The target was an AAA family ATPase from Streptococcus.

Target sequence: MKIQLIGYAGAGKSTLAKKLARYYQIPFCHLDNIQFLPNWKSQSAENFNKILDLFLNNHDSWVIDGNYSKYHFNRRLEEADCIIFMNFPAYLSFFRVLKRYLRYRGHSRPDMAEGCLEKLDWEFIWRILYRGRNKKKRTIFEKICKDYSSKMVILKNQKEIDDFLKQQKIAES

Starting nanobody, numbered sequentially rather than by an antibody scheme: QLQLVESGGGLVQAGGSMRLSCAASRNIPIPLWGWHRQAPGKQRELVAKIDVSNTEYADSVKGRFTISRDNTKNTVYLQMNSLKVEDTAVYYCAAVSFGLAGLYWGQGTQVTVSS

Predicted structure:
């Protein structure tokens, strides 16, 4: 059993991937653990490919968490029995930024720049929504959804993750 | 092994309606159901799919076909309305299973739309 998780949100992907790997007792690979070395160094592309190639060759079953479309991506998608796309909407990122802004508003507004901050904060929030959803990333995910639609499960929020786990009987511990 | 059994196919006049059913032989959770079709001389194409709460349709069937499922019966349905001659094909049920690790197919059922 081979499961590839892709999407915009890392924390939700990793949690779900670990639950699936634990429940089905299959190897788990979190691609961020290959990419990031001590002292803020990134893994070389050559070594990343070697490590991932060894993992894929040595396991008949796996759960892989991470996009990293540069590294054996077509192989991972073709070999997967199921692709889980964590397609969380931009408004979740907006809510997280807005919630943090409202928290700091109470502490970080001792001076008189309130009107200017509101305009700058709104423009800043809008830029985050644009940058978090660039056309290149959306085009890649749209192509995957088109090419692999017969084995793609799409989860858009926490409720859908919880419903998915319930339907799979994983949350009944 | 998981077996998928399609039913409900046959002959129908253009403009008519037909409902396909597909039942899984085992009571296991199925995260993803799909209906595919293959017309003579053409490649198999996805018609509709359903996961936890999302449905997707091929552009050629949007507004005419509806996919639904009954988890208590391990069954998926395809309601086909306003049928056209171009809808004539063998229709295949598909399911992804984690417990049995893979994508599974039914044997197919013939749908023939006459003018």
């Amino acid at each position: 059993m081979k499961i590839q998780l892709i999407g915009y949100a890392g924390a939700g992907k990793s949690t779900l991937a670990k639950k699936l790997a634990r429940y089905y007792q299959i190897p788990f690979c979190h691609l961020d653990n290959i990419q990031f070395l001590p002292n803020w160094k990134s893994q070389s592309a050559e070594n990343f490919n070697k490590i991932l190639d060894l993992f894929l060759n040595n396991h008949d079953s796996w759960v892989i968490d991470g996009n990293y479309s540069k590294y054996h991506f077509n192989r991972r998608l073709e070999e997967a029995d199921c692709i889980i796309f964590m397609n969380f909407p931009a408004y979740l990122s907006f809510f997280r930024v807005l919630k943090r802004y409202l928290r700091y508003r109470g502490h970080s507004r001792p001076d008189m720049a309130e009107g200017c901050l509101e305009k700058l904060d709104w423009e800043f929030i809008w830029r985050i929504l644009y940058r978090g959803r660039n056309k290149k990333k959306r085009t890649i995910f749209e192509k995957i959804c088109k090419d692999y639609s017969s084995k793609m499960v799409i989860l858009k929020n926490q409720k859908e993750i919880d419903d998915f786990l319930k339907q799979q009987k994983i949350a009944e511990s | 092994q998981l077996q998928l059994v399609e039913s409900g196919g046959g002959l129908v006049q253009a403009g008519g309606s037909m409902r396909l059913s597909c039942a899984a032989s085992r009571n296991i959770p199925i995260p993803l159901w799909g209906w595919h079709r293959q017309a003579p001389g053409k490649q198999r194409e996805l018609v509709a799919k359903i996961d936890v709460s999302n449905t997707e349709y091929a552009d050629s069937v949007k507004g005419r076909f509806t996919i639904s499922r009954d988890n208590t019966k391990n069954t998926v349905y395809l309601q086909m309305n306003s049928l056209k001659v171009e809808d004539t094909a063998v229709y295949y049920c598909a399911a992804v299973s984690f417990g049995l690790a893979g994508l599974y197919w039914g044997q197919g059922t013939q749908v023939t739309v006459s003018s």

Every structure and binding outcome described here was computed, and none was measured by experiment.

## Round 1: Leu32

Tryptophan was tried in place of the binder's Leu32, and the predicted verdict was a large loss. This CDR1 leucine had rested against target Lys151, Met152 and Val153, where a loop runs into a strand. With tryptophan, the binder could not be placed reliably, perhaps because the indole was too bulky.

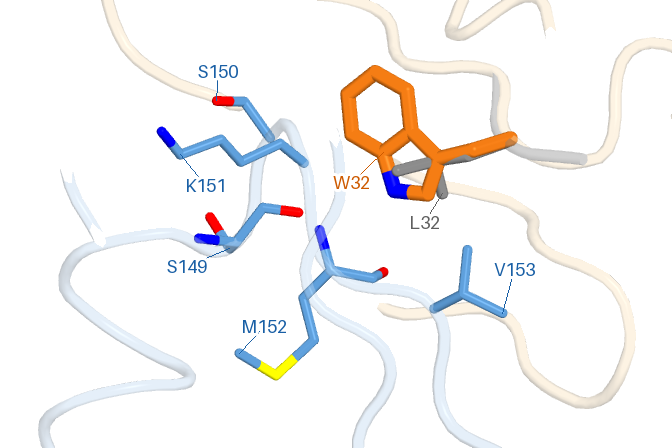
Tryptophan (orange) in place of Leu32 (gray), laid onto the earlier pose, with target residues Ser149 to Val153 in blue. Here and below, any dashes link polar atoms that lie close in one sampled model; the description keeps to bonds found in a majority of the models.

## Round 2: Lys49

With phenylalanine in place of Lys49, the binder was predicted to fall far short of the incumbent, still the starting design. The CDR2 lysine had leaned on target Ser149 and hydrogen-bonded to the backbone of Ser149 and Met152. A phenyl ring cannot donate such bonds, which may explain why no convincing complex emerged.

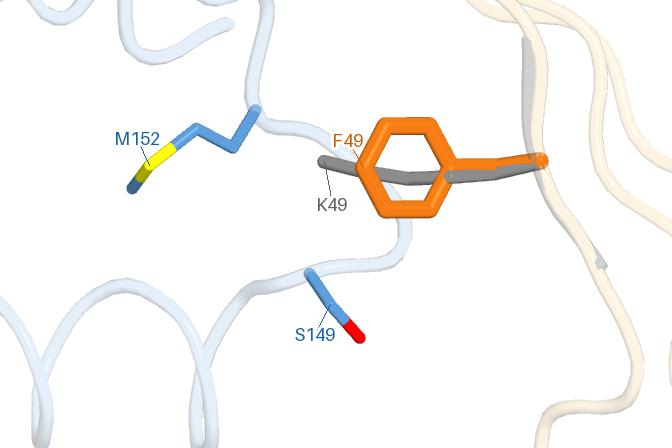
Phenylalanine in place of Lys49, overlaid on the earlier pose beside target Ser149 and Met152.

## Round 3: Leu32

In the variant with threonine in place of Leu32, the modelled interaction was strongly disfavoured. Leucine's packing against target Lys151 to Val153 gave way to an uncertain binding mode. Threonine is shorter, polar and branched near the backbone, so it probably could not cover the same surface.

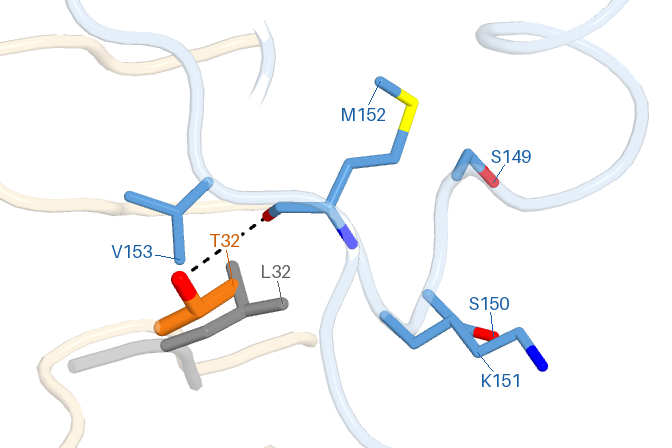
Threonine in place of Leu32, with target Lys151, Met152 and Val153.

## Round 4: Ser53

Applied to the incumbent, glycine in place of Ser53 was about neutral for predicted binding and was not kept. The CDR2 serine had hydrogen-bonded to Glu160 on a target helix, which glycine only grazed. That bond was apparently worth little, as often happens when water can satisfy both partners.

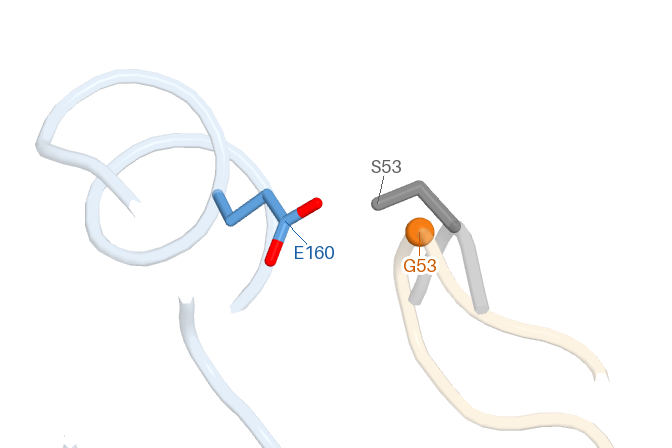
Glycine in place of Ser53, beside target Glu160.

## Round 5: Pro31

Glutamine in place of Pro31 was assessed as a predicted gain and carried forward. The CDR1 proline had contacted only target Gln168. Glutamine kept that contact, reached Phe164 and hydrogen-bonded to Gln167 on the same helix.

Elsewhere, binder Ile30 gained a backbone bond to target Gln167, and binder His36 met Ser150. Binder Pro29 and Val96 lost their packing against Gln168 and Lys151 respectively, while Ser53 traded its bond to Glu160 for simple contact. Longer reach and a freer backbone may both have helped.

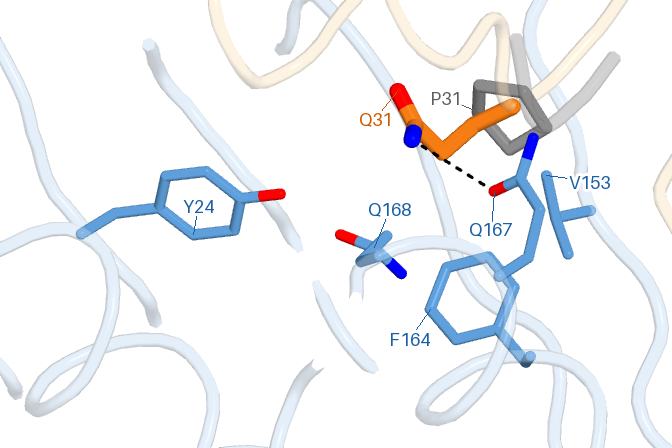
Glutamine in place of Pro31, with target Phe164, Gln167 and Gln168.

## Round 6: Ala101

With glycine in place of Ala101, the binder outperformed the incumbent in the prediction and replaced it. The CDR3 alanine had sat against target Met1, whereas glycine hardly reached Met1 or Asp81. Binder Pro29 also regained target Gln168. The local contacts did not explain the gain, though glycine may have let the loop settle more comfortably.

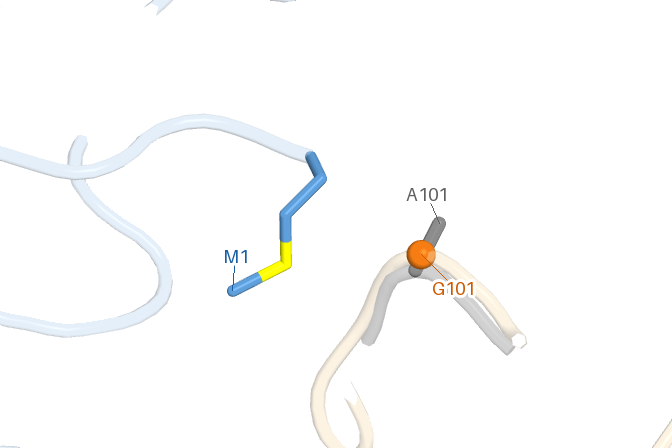
Glycine in place of Ala101, near target Met1.

## Round 7: Lys49

Under the edit putting tryptophan in place of Lys49, the computed interaction was heavily disfavoured. Lysine had bonded to the target backbone at Ser149 and Met152, but the variant found no dependable placement. Tryptophan does have a donor, though its large, rigid ring presumably could not present it as lysine's flexible chain did.

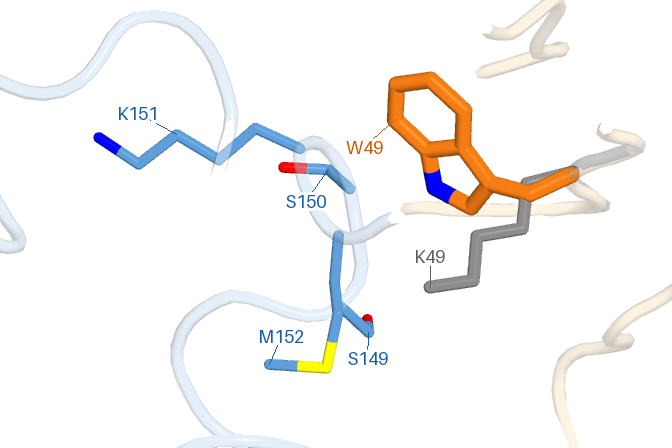
Tryptophan in place of Lys49, superimposed on the earlier pose with target Ser149 to Met152.

## Round 8: Lys49

Introduced into the incumbent, histidine in place of Lys49 sharply weakened predicted binding. Again the orientation became uncertain, with no evident substitute for the bonds to target Ser149 and Met152. Since a smaller, polar ring also failed, the site probably depended on lysine's reach, its charged amino group, or both.

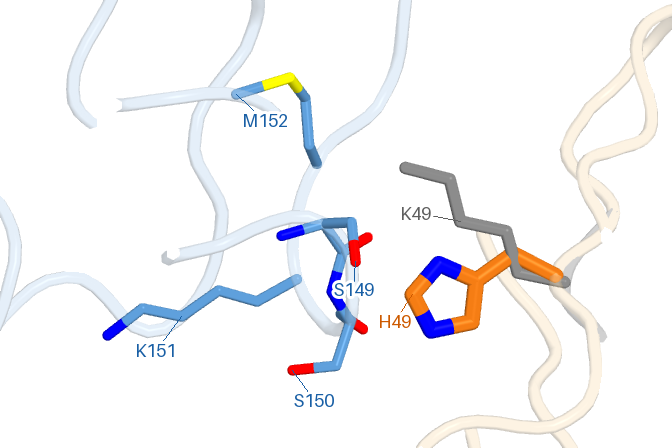
Histidine in place of Lys49, laid onto the earlier pose with target Ser149 to Met152.

## Round 9: Gln31

Tyrosine was tried in place of Gln31, and the computed verdict was a large loss. The incumbent's glutamine lay against target Phe164 and Gln168, while tyrosine yielded no trustworthy arrangement. An aromatic partner for Phe164 is chemically plausible, but this ring may have been too large to fit beside the helix.

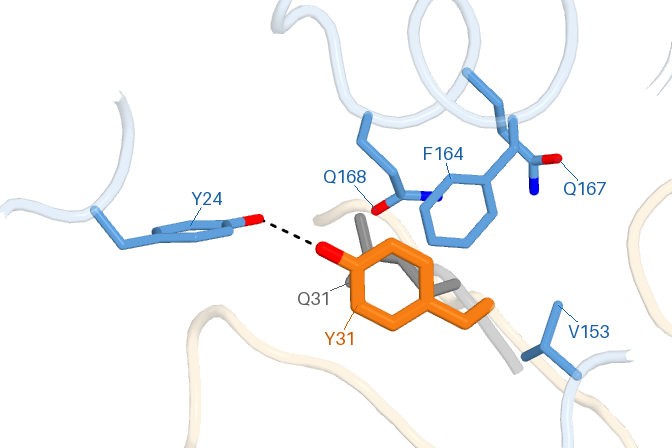
Tyrosine in place of Gln31, with target Tyr24, Phe164 and Gln168.

## Round 10: Phe98

With tyrosine in place of Phe98, the binder was predicted to trail the incumbent badly. This CDR3 phenylalanine had nestled among target Met1, Ile3, Leu20, Tyr24, Cys82, Ile84 and Phe164, a largely hydrophobic pocket. Adding a hydroxyl left the complex poorly defined, probably because it crowded the pocket or would have been buried without a partner.

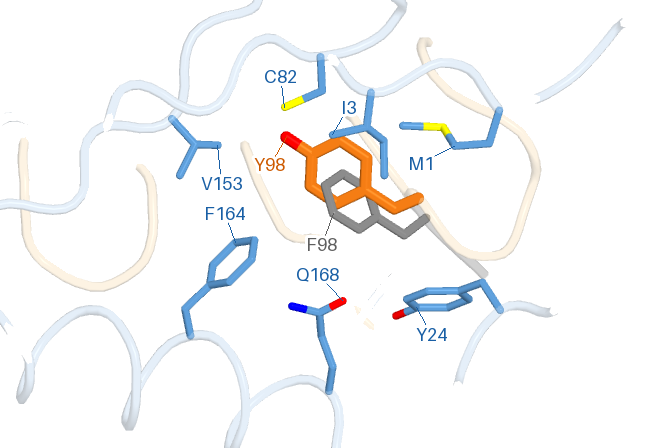
Tyrosine in place of Phe98, overlaid on the earlier pose among target Met1, Ile3, Tyr24, Cys82 and Phe164.

## Round 11: Ile30

In the variant with valine in place of Ile30, the predicted interaction was disfavoured. Both residues made the same backbone hydrogen bond to target Gln167, so the contacts did not account for the loss. Isoleucine's extra carbon may have supported the shape of CDR1.

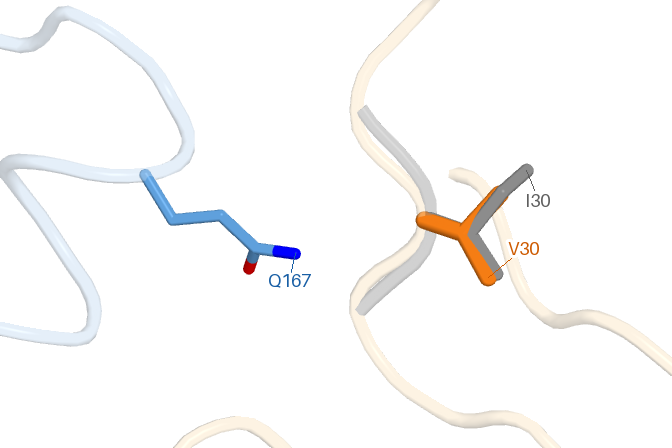
Valine in place of Ile30, beside target Gln167.

## Round 12: Val96

Applied to the incumbent, isoleucine in place of Val96 favoured predicted binding and was kept alongside Gln31 and Gly101. The CDR3 valine had only skimmed target Met1, Asp81 and Cys82. Isoleucine packed against target Lys151, suggesting that its extra carbon filled a small gap. Binder Glu56 also picked up a hydrogen bond to target Ser149.

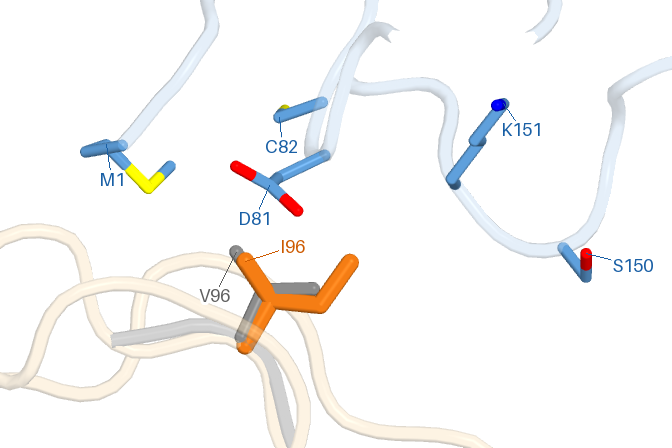
Isoleucine in place of Val96, with target Met1, Asp81, Cys82 and Lys151.

## Round 13: Glu56

Aspartate in place of Glu56 received a roughly neutral predicted verdict, and the incumbent stood. The shorter acid at this CDR2 position lost the hydrogen bond to target Ser149 and kept only marginal contact. That bond was therefore unlikely to have been the main source of the previous round's gain.

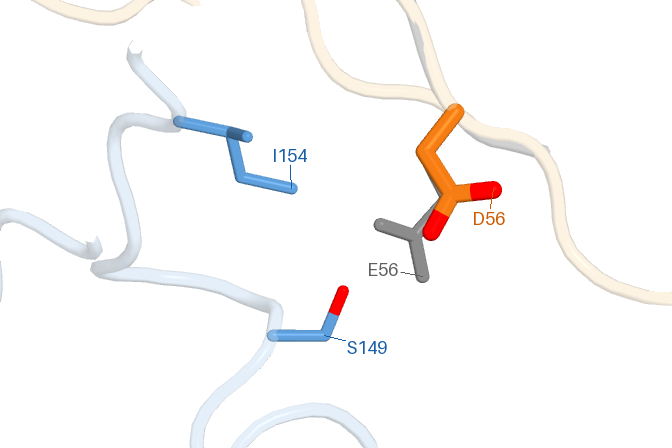
Aspartate in place of Glu56, with target Ser149 and Ile154.

## Round 14: Gln31

With valine in place of Gln31, the modelled binder underperformed the incumbent. Glutamine had packed against target Phe164 and Gln168, by now hydrogen-bonding to the latter, and valine retained only Phe164. Binder Val52 also lost contact with Gln167, and Asn54 lost a bond to Glu160. New contacts from binder Pro29 to Lys169 and from the Ile30 backbone to Gln168 apparently did not compensate for glutamine's reach and amide.

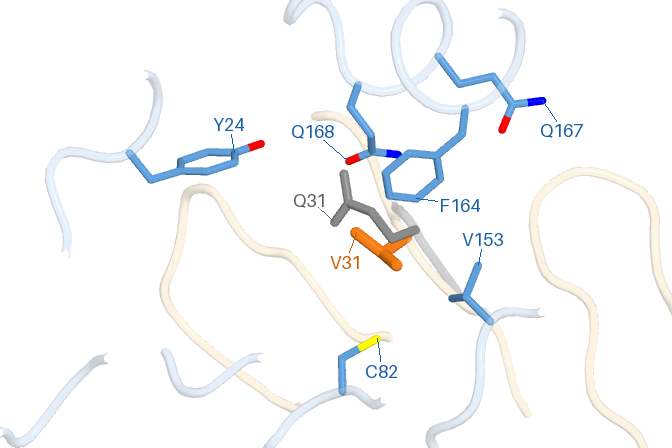
Valine in place of Gln31, with target Phe164, Gln167 and Gln168.

## Round 15: Leu32

Under the edit putting glycine in place of Leu32, binding was expected to be far poorer. Removing the side chain that had lain against target Lys151 and Met152 left no credible docking. With tryptophan and threonine also failing, the position seemed to need a medium-sized hydrophobic residue.

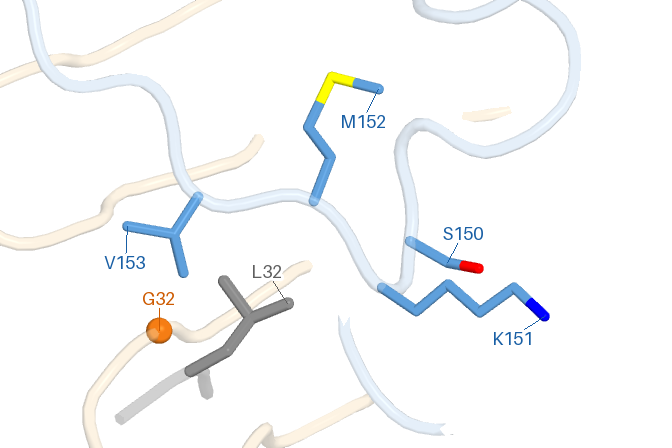
Glycine in place of Leu32, beside target Ser150 to Val153.

## Round 16: Ile30

Introduced into the incumbent, methionine in place of Ile30 disfavoured predicted binding. The backbone bond to target Gln167 dwindled to a glancing contact, although binder Ile96 gained packing against target Cys82. Valine had kept that bond and still lost, so isoleucine's particular shape may have mattered in positioning the loop.

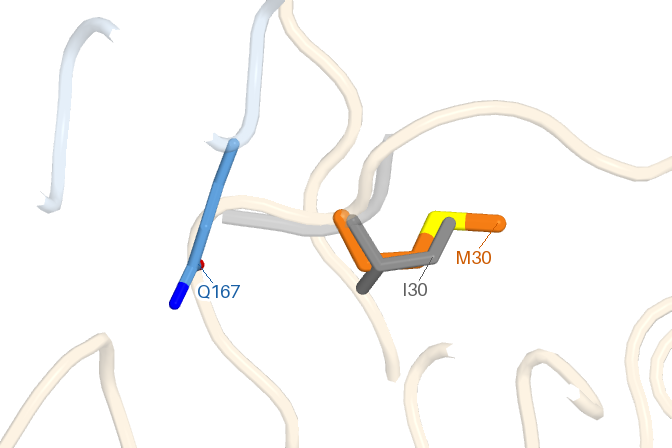
Methionine in place of Ile30, beside target Gln167.

## Round 17: Phe98

Leucine was tried in place of Phe98, and the predicted verdict was a large loss. It still touched target Met1, Ile3, Tyr24 and Cys82 but no longer reached Leu20, Ile84 or Phe164. Other contacts shifted too: binder Leu46 and Val52 lost Ser150 and Gln167 respectively, while Pro29 and Asn54 gained packing against Ala171 and Lys156. Leucine suited the pocket's chemistry but probably underfilled it.

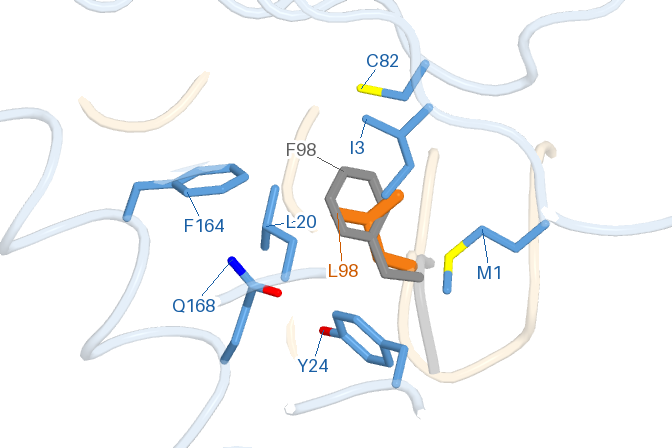
Leucine in place of Phe98, among target Met1, Ile3, Leu20, Tyr24, Cys82 and Phe164.

## The best design and what the target wanted

The best variant carried glutamine in place of Pro31, isoleucine in place of Val96 and glycine in place of Ala101. It ranked far above the start in predicted binding, and its interface was modelled with confidence.

Final sequence: QLQLVESGGGLVQAGGSMRLSCAASRNIPIQLWGWHRQAPGKQRELVAKIDVSNTEYADSVKGRFTISRDNTKNTVYLQMNSLKVEDTAVYYCAAISFGLGGLYWGQGTQVTVSS

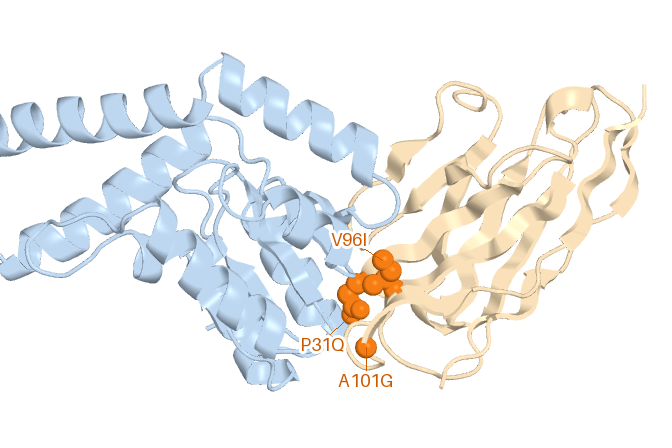
The final complex, with the target pale blue, the binder pale orange and the side chains that differ from the start as orange spheres.

The predictions most strongly favoured keeping three binder residues: Phe98 to fill the hydrophobic pocket, Lys49 to donate hydrogen bonds to the target backbone at Ser149 and Met152, and Leu32 as a medium-sized hydrophobe against Lys151 and Met152. Binder Asp51 and Asn54 bonded to the backbone of target Ile154, and Val52 lay against the helix, but these positions were never varied.

Around that core, the predictions preferred a slender, polar glutamine at binder position 31, isoleucine at 30 and 96, and glycine at 101. The hydrogen bonds from Ser53 and Glu56 appeared dispensable. The choices to avoid were aromatic rings at 49, much larger or smaller residues at 32, tyrosine or valine at 31, valine or methionine at 30, and either an added hydroxyl or a smaller side chain at 98.